The target is an acyl carrier protein from Nonomuraea.

Target sequence: MREASASVRIELESLLGHEIASPSPDVRLFEDLALDSTSLLELLMNLEDNVGIEVDPDEISAEVFATIGSLTDYVEKCLARKTA

Starting nanobody, numbered sequentially along the chain: EVQLAESGGGLVEPGGSLRLSCAASGRTSRIYIMGWGRQAPGKQRELVATIWRGGVTEYVDSVKGRFTISRDNAKNTVYLQMNSLKPEDTAVYYCNAQGYTSSHPLFDSWGQGTQVTVSS

The two are predicted to dock like this:
């Protein structure tokens, strides 16, 4: 079983096309990684495909997309729901 | 099979305002993002404003402060309030809806477009 933080980092780096030099939970997705909404949609799709979570469109908020850490927390929530 | 119906385009003087609207119908439950793109003559179509179902918005720099995107989730409708219009904003404006299903890749639906012309 892969850790949620490792999975999120792998999919983010795949989307960006390069490694994240100083990854931390505080890295901001829009401001620091320069992602846009379409990129983040693709990230969610890739997380569903590769990690096997189910994303609920109604749960997507500014807090979910704030940082690597907050996205990881959301993925953990989705993983816990899948195994329940 | 999302259908998008735009309205609100027209001719306006520089400095004027227009409000675009777009109603989505069909399989709207998997729409994560609605937005507006525009295509000026001789240029590629570009998204200029997007809004997530939960209200997160994003704008390109050229329209920040002048355009405001909003949505009414109950009506599956997105709006674009365009203020302080410039001749450079002249384009066909297309409504956009994006999402995905659990078994299939990203869908990216576009409307038929509505002309916005800013001219003195």
């Amino acid at each position: 079983m892969r850790e949620a933080s490792a999975s999120v980092r792998i999919e983010l780096e795949s989307l960006l096309g390069h490694e994240i030099a100083s990854p931390s939970p505080d890295v901001r997705l829009f401001e620091d990684l320069a992602l846009d909404s379409t990129s983040l949609l693709e990230l969610l799709m890739n997380l569903e495909d590769n990690v096997g979570i189910e994303v609920d469109p109604d749960e997507i908020s500014a807090e979910v997309f704030a940082t690597i850490g907050s996205l990881t927390d959301y993925v953990e929530k989705c993983l816990a729901r899948k195994t329940a | 099979e999302v259908q998008l119906a735009e309205s609100g385009g027209g001719l306006v003087e520089p400095g004027g305002s227009l409000r675009l609207s777009c109603a989505a119908s069909g399989r709207t439950s998997r729409i994560y993002i609605m937005g507006w793109g525009r295509q000026a003559p001789g240029k590629q179509r570009e998204l200029v404003a997007t809004i997530w179902r939960g209200g997160v918005t994003e704008y390109v720099d050229s329209v920040k402060g002048r355009f405001t995107i909003s949505r009414d989730n109950a009506k599956n409708t997105v709006y674009l309030q365009m203020n302080s219009l410039k001749p450079e904003d002249t384009a066909v404006y297309y409504c956009n809806a994006q999402g995905y299903t659990s078994s299939h890749p990203l869908f990216d639906s576009w409307g038929q477009g509505t002309q916005v012309t800013v001219s003195s």

All structures and binding outcomes here are computed predictions, not measurements.

Grafting Y32F and G54R onto the starting nanobody improves its predicted grip on the target. In CDR1, Phe32 keeps the tyrosine's contacts with target Leu41, Leu44, Val55 and Pro57 and adds Ile60. In CDR2, Gly54 only grazed target Ile60, whereas Arg54 lies against Asp58, Ile60 and Ser61 and hydrogen-bonds to the Asp58 backbone. Binder Arg53 also settles against that aspartate. Removing a hydroxyl from a nonpolar patch and adding a long side chain could each help, but their effects are not separated. The double mutant becomes the working design.

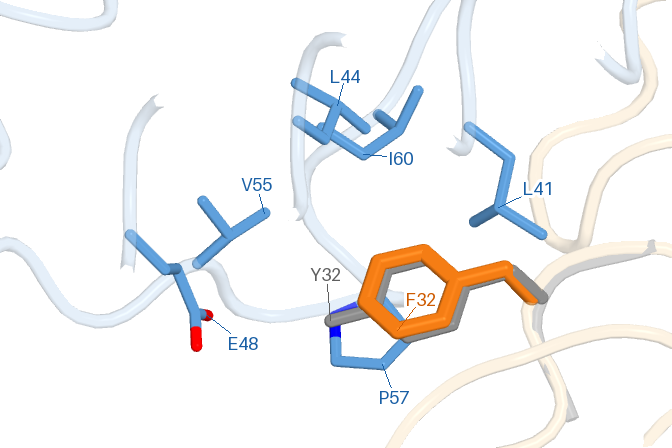
Y32F, with the old side chain in gray, the new one in orange, and target Leu41, Leu44, Glu48, Val55, Pro57 and Ile60 in blue. Throughout, dashed lines are the polar contacts of just the one model drawn; only those that persist from model to model count as bonds in the text.

The predicted outcome of M34L is no real change in binding. Neither methionine nor leucine at this CDR1 position makes a lasting contact with the target, which probably explains why the hydrophobic exchange matters so little. The working design keeps Met34.

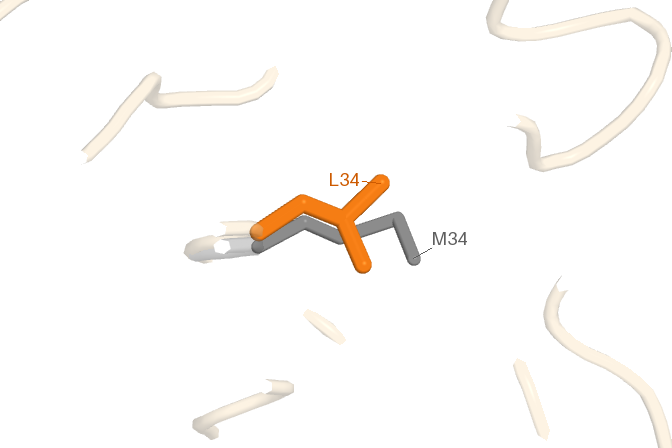
M34L, with no target residue near enough to draw.

When introduced into the working design, F32K and R54G severely impair predicted binding. The model cannot place this nanobody reliably, so only the old contacts are informative. A charged lysine replaces the ring that sat among target Leu41, Leu44, Val55, Pro57 and Ile60, and glycine removes the side chain that reached target Asp58 and Ser61. Either could be costly, and neither is kept.

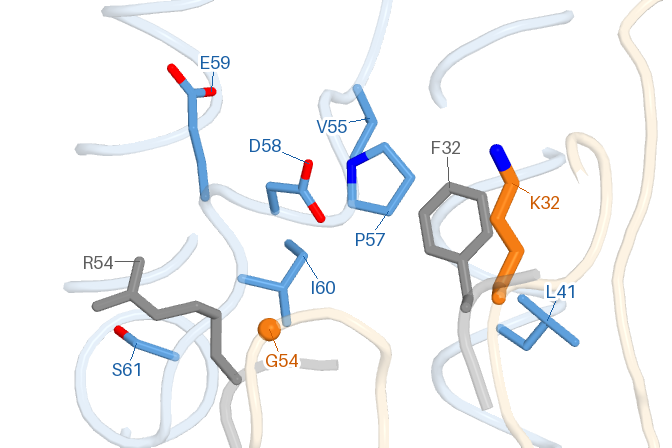
F32K and R54G, with target Leu41, Val55 and the stretch from Pro57 to Ser61.

Predicted binding with F32Y and L106G worsens sharply, and no dependable complex emerges. Leu106 in CDR3 had covered target Leu41 and Met45, which glycine has no side chain to do. Because the starting nanobody formed an interface with Tyr32, the missing leucine is the likelier cause, although it is not tested alone. Both mutations are dropped.

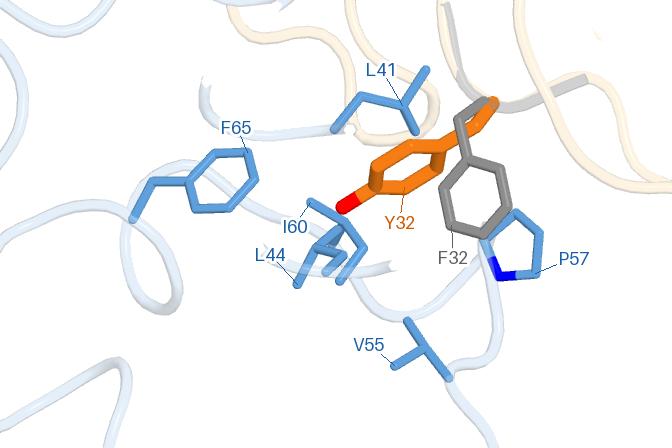
F32Y laid onto the earlier design's pose, with target Leu41, Leu44, Val55, Pro57, Ile60 and Phe65.

Adding V56I to the working design tightens its modelled grip. Val56 in CDR2 touched target Phe30, Ser61 and Ala62, and isoleucine keeps these while also reaching Phe65. Its extra carbon appears to fill nonpolar space beside that ring while preserving valine's branched shape. Ile56 is carried forward.

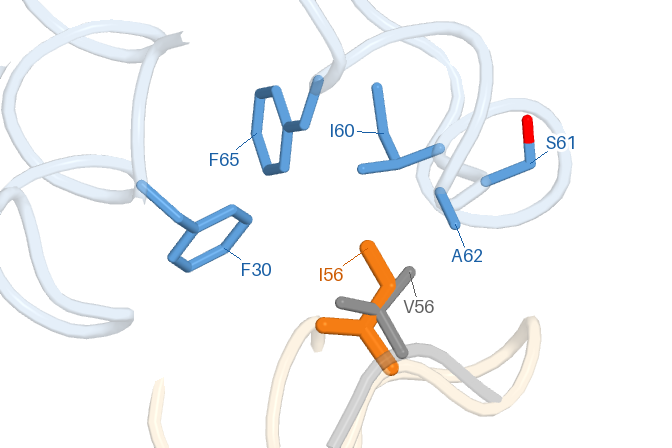
V56I, with target Phe30, Ile60, Ser61, Ala62 and Phe65.

The outcome of M34L, now alongside Ile56, is again no real change in computed binding. Binder position 34 still has no stable partner on the target with either side chain, and the methionine stays.

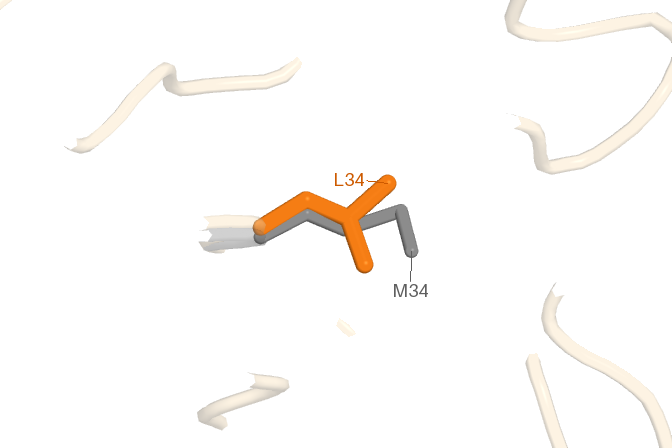
M34L in the Ile56 design, with no target residue within drawing range.

Introduced together, S29T and F32L greatly impair predicted binding, leaving no trustworthy pose. Binder Ser29 only brushed target Pro57, while Phe32 was seated in the hydrophobic patch around target Leu41 and Leu44. Leucine is also nonpolar but may lack the reach and flat face of the ring. An effect of Thr29 on the shape of CDR1 cannot be excluded, and the pair is discarded.

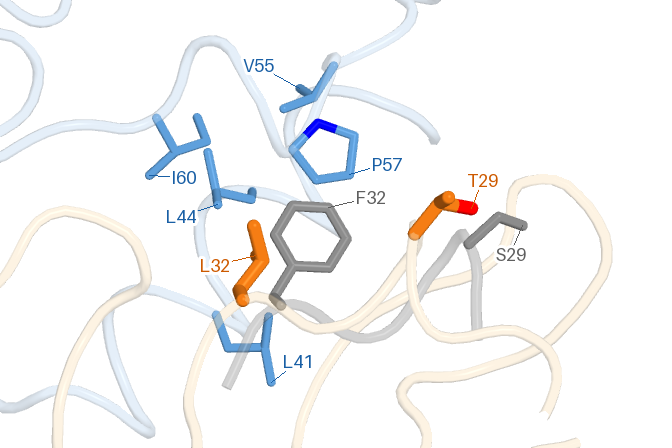
F32L and S29T, with target Leu41, Leu44, Val55, Pro57 and Ile60.

Binding with P105T is predicted to improve. This CDR3 position only skims target Met45, as either proline or threonine. The new contacts appear next door, where binder His104 now rests on target Met45 and Glu48 and hydrogen-bonds to the glutamate. Releasing proline's backbone constraint plausibly lets the loop bring the histidine onto the helix. Thr105 joins the working design.

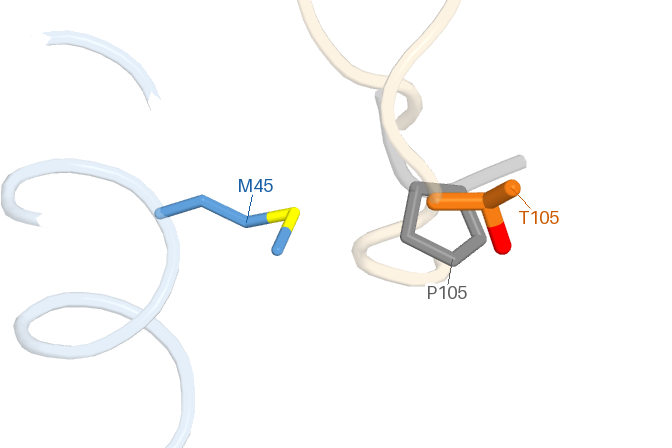
P105T, with target Met45.

Grafting R30S and W52P onto the working design greatly loosens its predicted grip. Trp52 in CDR2 hydrogen-bonded to target Ser37 and spread across Leu40, Leu41, Leu44, Ile60 and Phe65, whereas proline meets only Ser61. Binder Arg54 and Ile56 both lose target Ser61, and Ile56 also loses Phe65. In CDR1, Ser30 gives up the arginine's salt bridge to target Glu48. Losing the large indole looks like the main damage, though the mutations are not separated. Neither is retained.

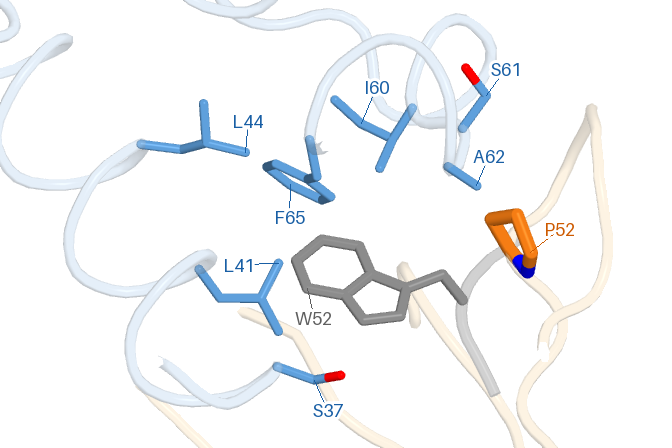
W52P, with target Ser37, Leu41, Leu44, Ile60, Ser61, Ala62 and Phe65.

The outcome of H104L is a large loss of predicted binding. Binder His104 lay along target Met45, Glu48 and Asp49, hydrogen-bonding to both acids. Leucine cannot form those bonds and hardly reaches any of these residues, which suggests that this acidic end of the helix needs a polar partner. Farther off, binder Ile56 loses target Phe65, and binder Glu58 loses its hydrogen bond to the target's Ser37 backbone. His104 stays.

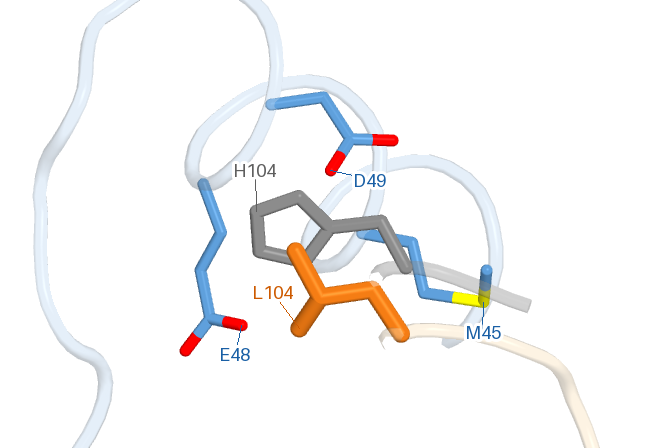
H104L, with target Met45, Glu48 and Asp49.

When introduced into this binder, Y100F strongly impairs computed binding, and the pose becomes uncertain. Tyr100 in CDR3 pressed against target Leu41, Leu44, Met45 and Glu48 and hydrogen-bonded to Glu48. Phenylalanine lacks only the hydroxyl, so that bond is probably important. Tyrosine seems well suited to this boundary between nonpolar and acidic surface, and the working design retains it.

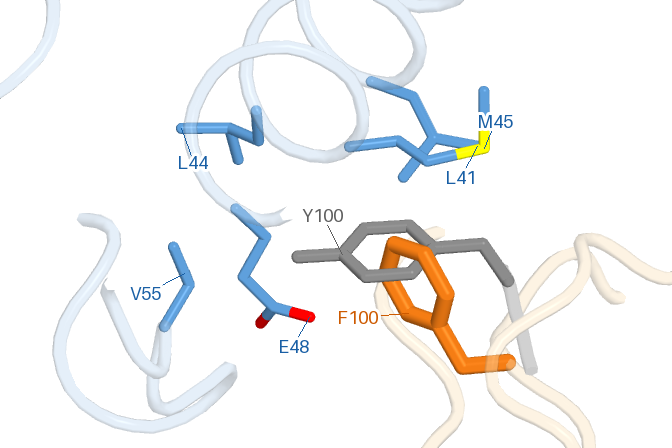
Y100F laid onto the earlier design's pose, with target Leu41, Leu44, Met45, Glu48 and Val55.

Modelled binding with I31F worsens greatly. Ile31 in CDR1 made only glancing contact with target Pro57, and phenylalanine finds no lasting partner, so local contacts do not explain the size of the loss. The bulkier ring may shift neighbouring loops: binder Arg53 loses its packing against target Asp58, Ile56 leaves target Phe65, and Glu58 loses its bond to the target's Ser37 backbone. The mutation is dropped.

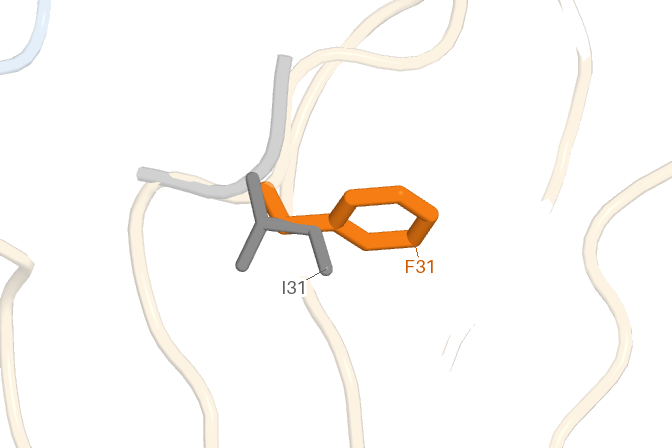
I31F, with no target residue close enough to show.

Placing R54N in the working design loosens its predicted grip by a wide margin. Asparagine still touches target Ile60 and Ser61, but it loses Asp58 and hydrogen-bonds to the Ile60 backbone instead. The substitute bond apparently cannot make up for arginine's reach, or perhaps for its positive charge near target Asp58 and Glu59. Arg54 remains.

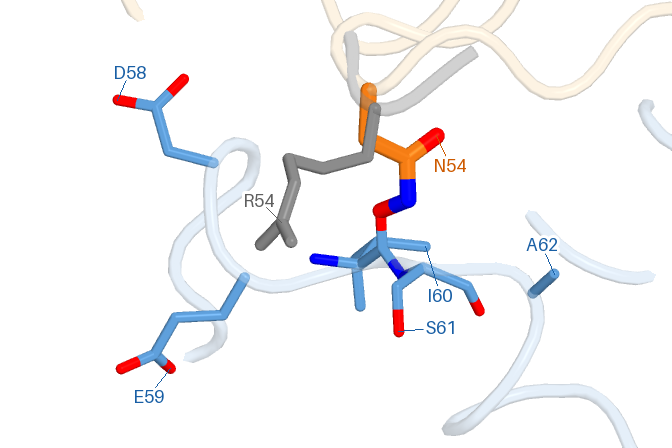
R54N, with target Asp58, Glu59, Ile60, Ser61 and Ala62.

The expected outcome of R53K is no real change in binding. Like arginine, lysine at this CDR2 position lies against target Pro57 and Asp58 and forms a salt bridge with the aspartate. A long, positive side chain of either kind seems sufficient. The working design keeps Arg53.

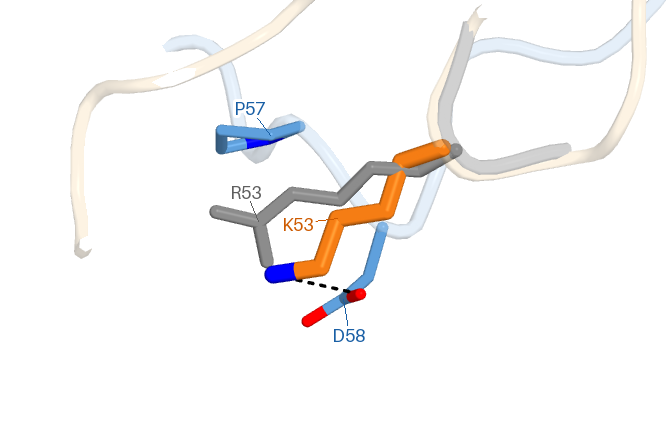
R53K, with target Pro57 and Asp58.

When introduced into this binder, I56L has essentially no effect on predicted binding. Leucine holds on to target Ala62 and Phe65 while trading Ser61 for Phe30. Both isomers reach Phe65, which valine did not, and this may be why they perform alike. Ile56 is retained.

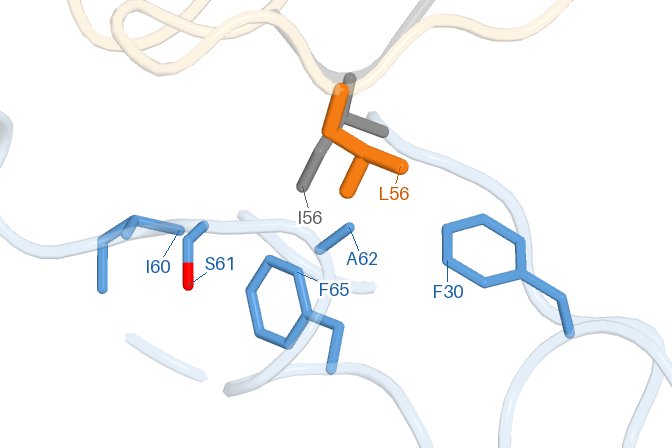
I56L, with target Phe30, Ile60, Ser61, Ala62 and Phe65.

Computed binding with F32R and I56V worsens steeply, with no reliable placement of the nanobody. Arginine brings a charge to the position facing target Leu41, Leu44, Val55 and Pro57, while valine undoes the earlier extension toward target Phe65. Both probably contribute, in unknown shares, and neither is carried forward.

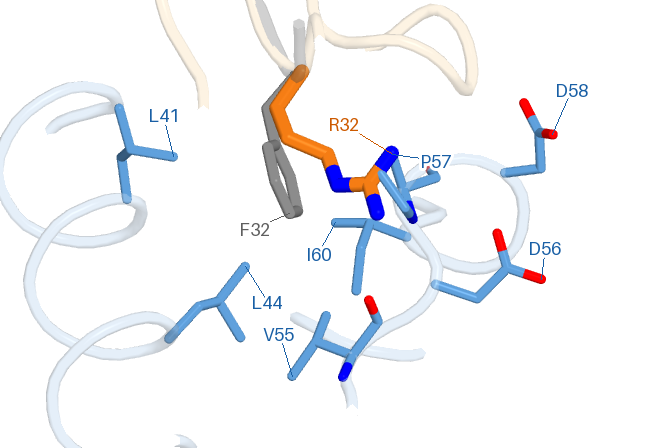
F32R laid onto the earlier design's pose, with target Leu41, Leu44, Val55 through Asp58, and Ile60.

Grafting F32K and R54G onto the working design, which now carries Ile56 and Thr105, again greatly loosens its predicted grip. This time the contacts can be read. Lys32 retains only target Leu41 from the hydrophobic patch, and Gly54 merely grazes target Pro57 and Ile60. Binder Arg30 loses its salt bridge to target Glu48, and Arg53 its packing against target Asp58. A new hydrogen bond from binder Thr50 to target Ser37 evidently does not compensate, and the pair is set aside.

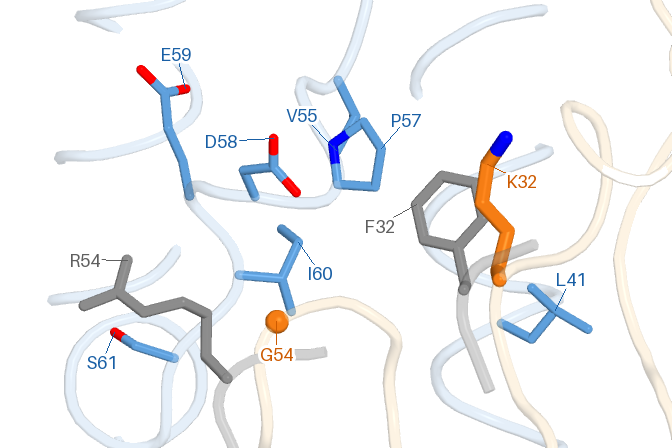
F32K and R54G in the Ile56 and Thr105 design, with target Leu41, Val55 and Pro57 through Ser61.

The outcome of R30I with T50L is a gain in predicted binding, which the contacts do not readily explain. Ile30 gives up the salt bridge to target Glu48 and finds no steady replacement. In CDR2, Leu50 lightly touches target Ser37 and Thr38, where threonine brushed only Ser37. Neither mutation can be credited alone. The salt bridge does appear dispensable here, which points further toward W52P as the cause of the earlier loss with R30S. Both Ile30 and Leu50 enter the working design.

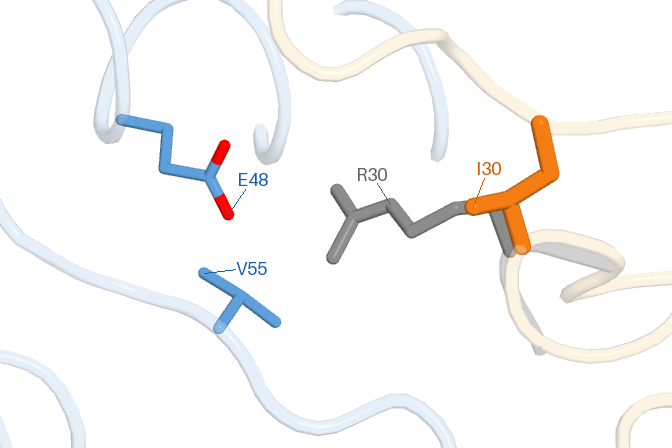
R30I, with target Glu48 and Val55.

When introduced together, L50T and I56V impair predicted binding. Thr50 returns to a faint contact with target Ser37, and Val56 touches target Phe30, Ser61 and Ala62 but falls short of Phe65. The loss agrees with the earlier advantage of isoleucine over valine, so it leaves the contribution of Leu50 unresolved. Neither reversion is kept.

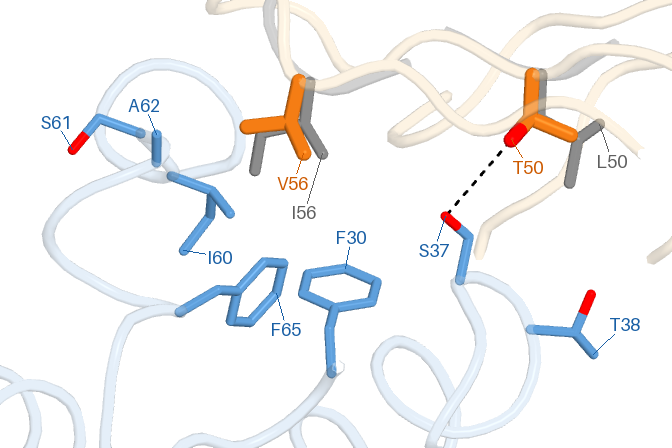
I56V and L50T, with target Phe30, Ser37, Thr38, Ile60, Ser61, Ala62 and Phe65.

The best design overall carries R30I, Y32F, T50L, G54R, V56I and P105T. It is predicted to bind far better than the starting nanobody, and its interface is modelled with confidence.

Final sequence: EVQLAESGGGLVEPGGSLRLSCAASGRTSIIFIMGWGRQAPGKQRELVALIWRRGITEYVDSVKGRFTISRDNAKNTVYLQMNSLKPEDTAVYYCNAQGYTSSHTLFDSWGQGTQVTVSS

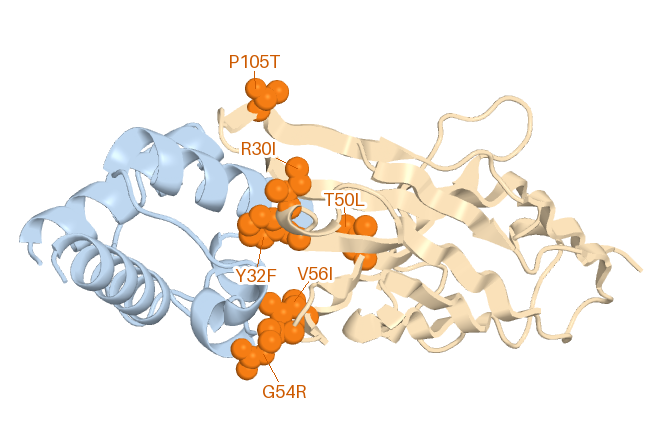
The final complex, with the target in pale blue, the binder in pale orange and the side chains that differ from the start as orange spheres.

Against this target, the predictions favor a binder that covers the hydrophobic surface around Leu41 and Leu44 with large nonpolar side chains. Binder Phe32 and Trp52 supply aromatic rings there, supported by Ile33 and by Leu106, which extends to target Met45. Binder position 56 does best with an aliphatic side chain long enough to reach target Phe65, either isoleucine or leucine.

Around that core, the predictions favor polar partners for the target's acids. Near target Asp58, this means arginine or lysine at binder position 53 and arginine at 54. Near target Glu48 and Asp49, it means the hydrogen-bonding groups of binder Tyr100 and His104, with threonine preferred to proline at 105. Binder Glu58 and Gln98 hydrogen-bond to target Ser37 and Thr38 respectively, though neither is varied. Binder Ile30 and Leu50 are favored as a pair, for unclear reasons, and leucine at 34 offers no advantage.

The single changes that the predictions most clearly disfavor are removing the hydrogen-bonding group at binder position 100 or 104, shortening Arg54 to asparagine and placing phenylalanine at 31. On the less direct evidence of paired mutations, they also argue against a charge or a leucine at 32, proline in place of Trp52 and glycine in place of Leu106.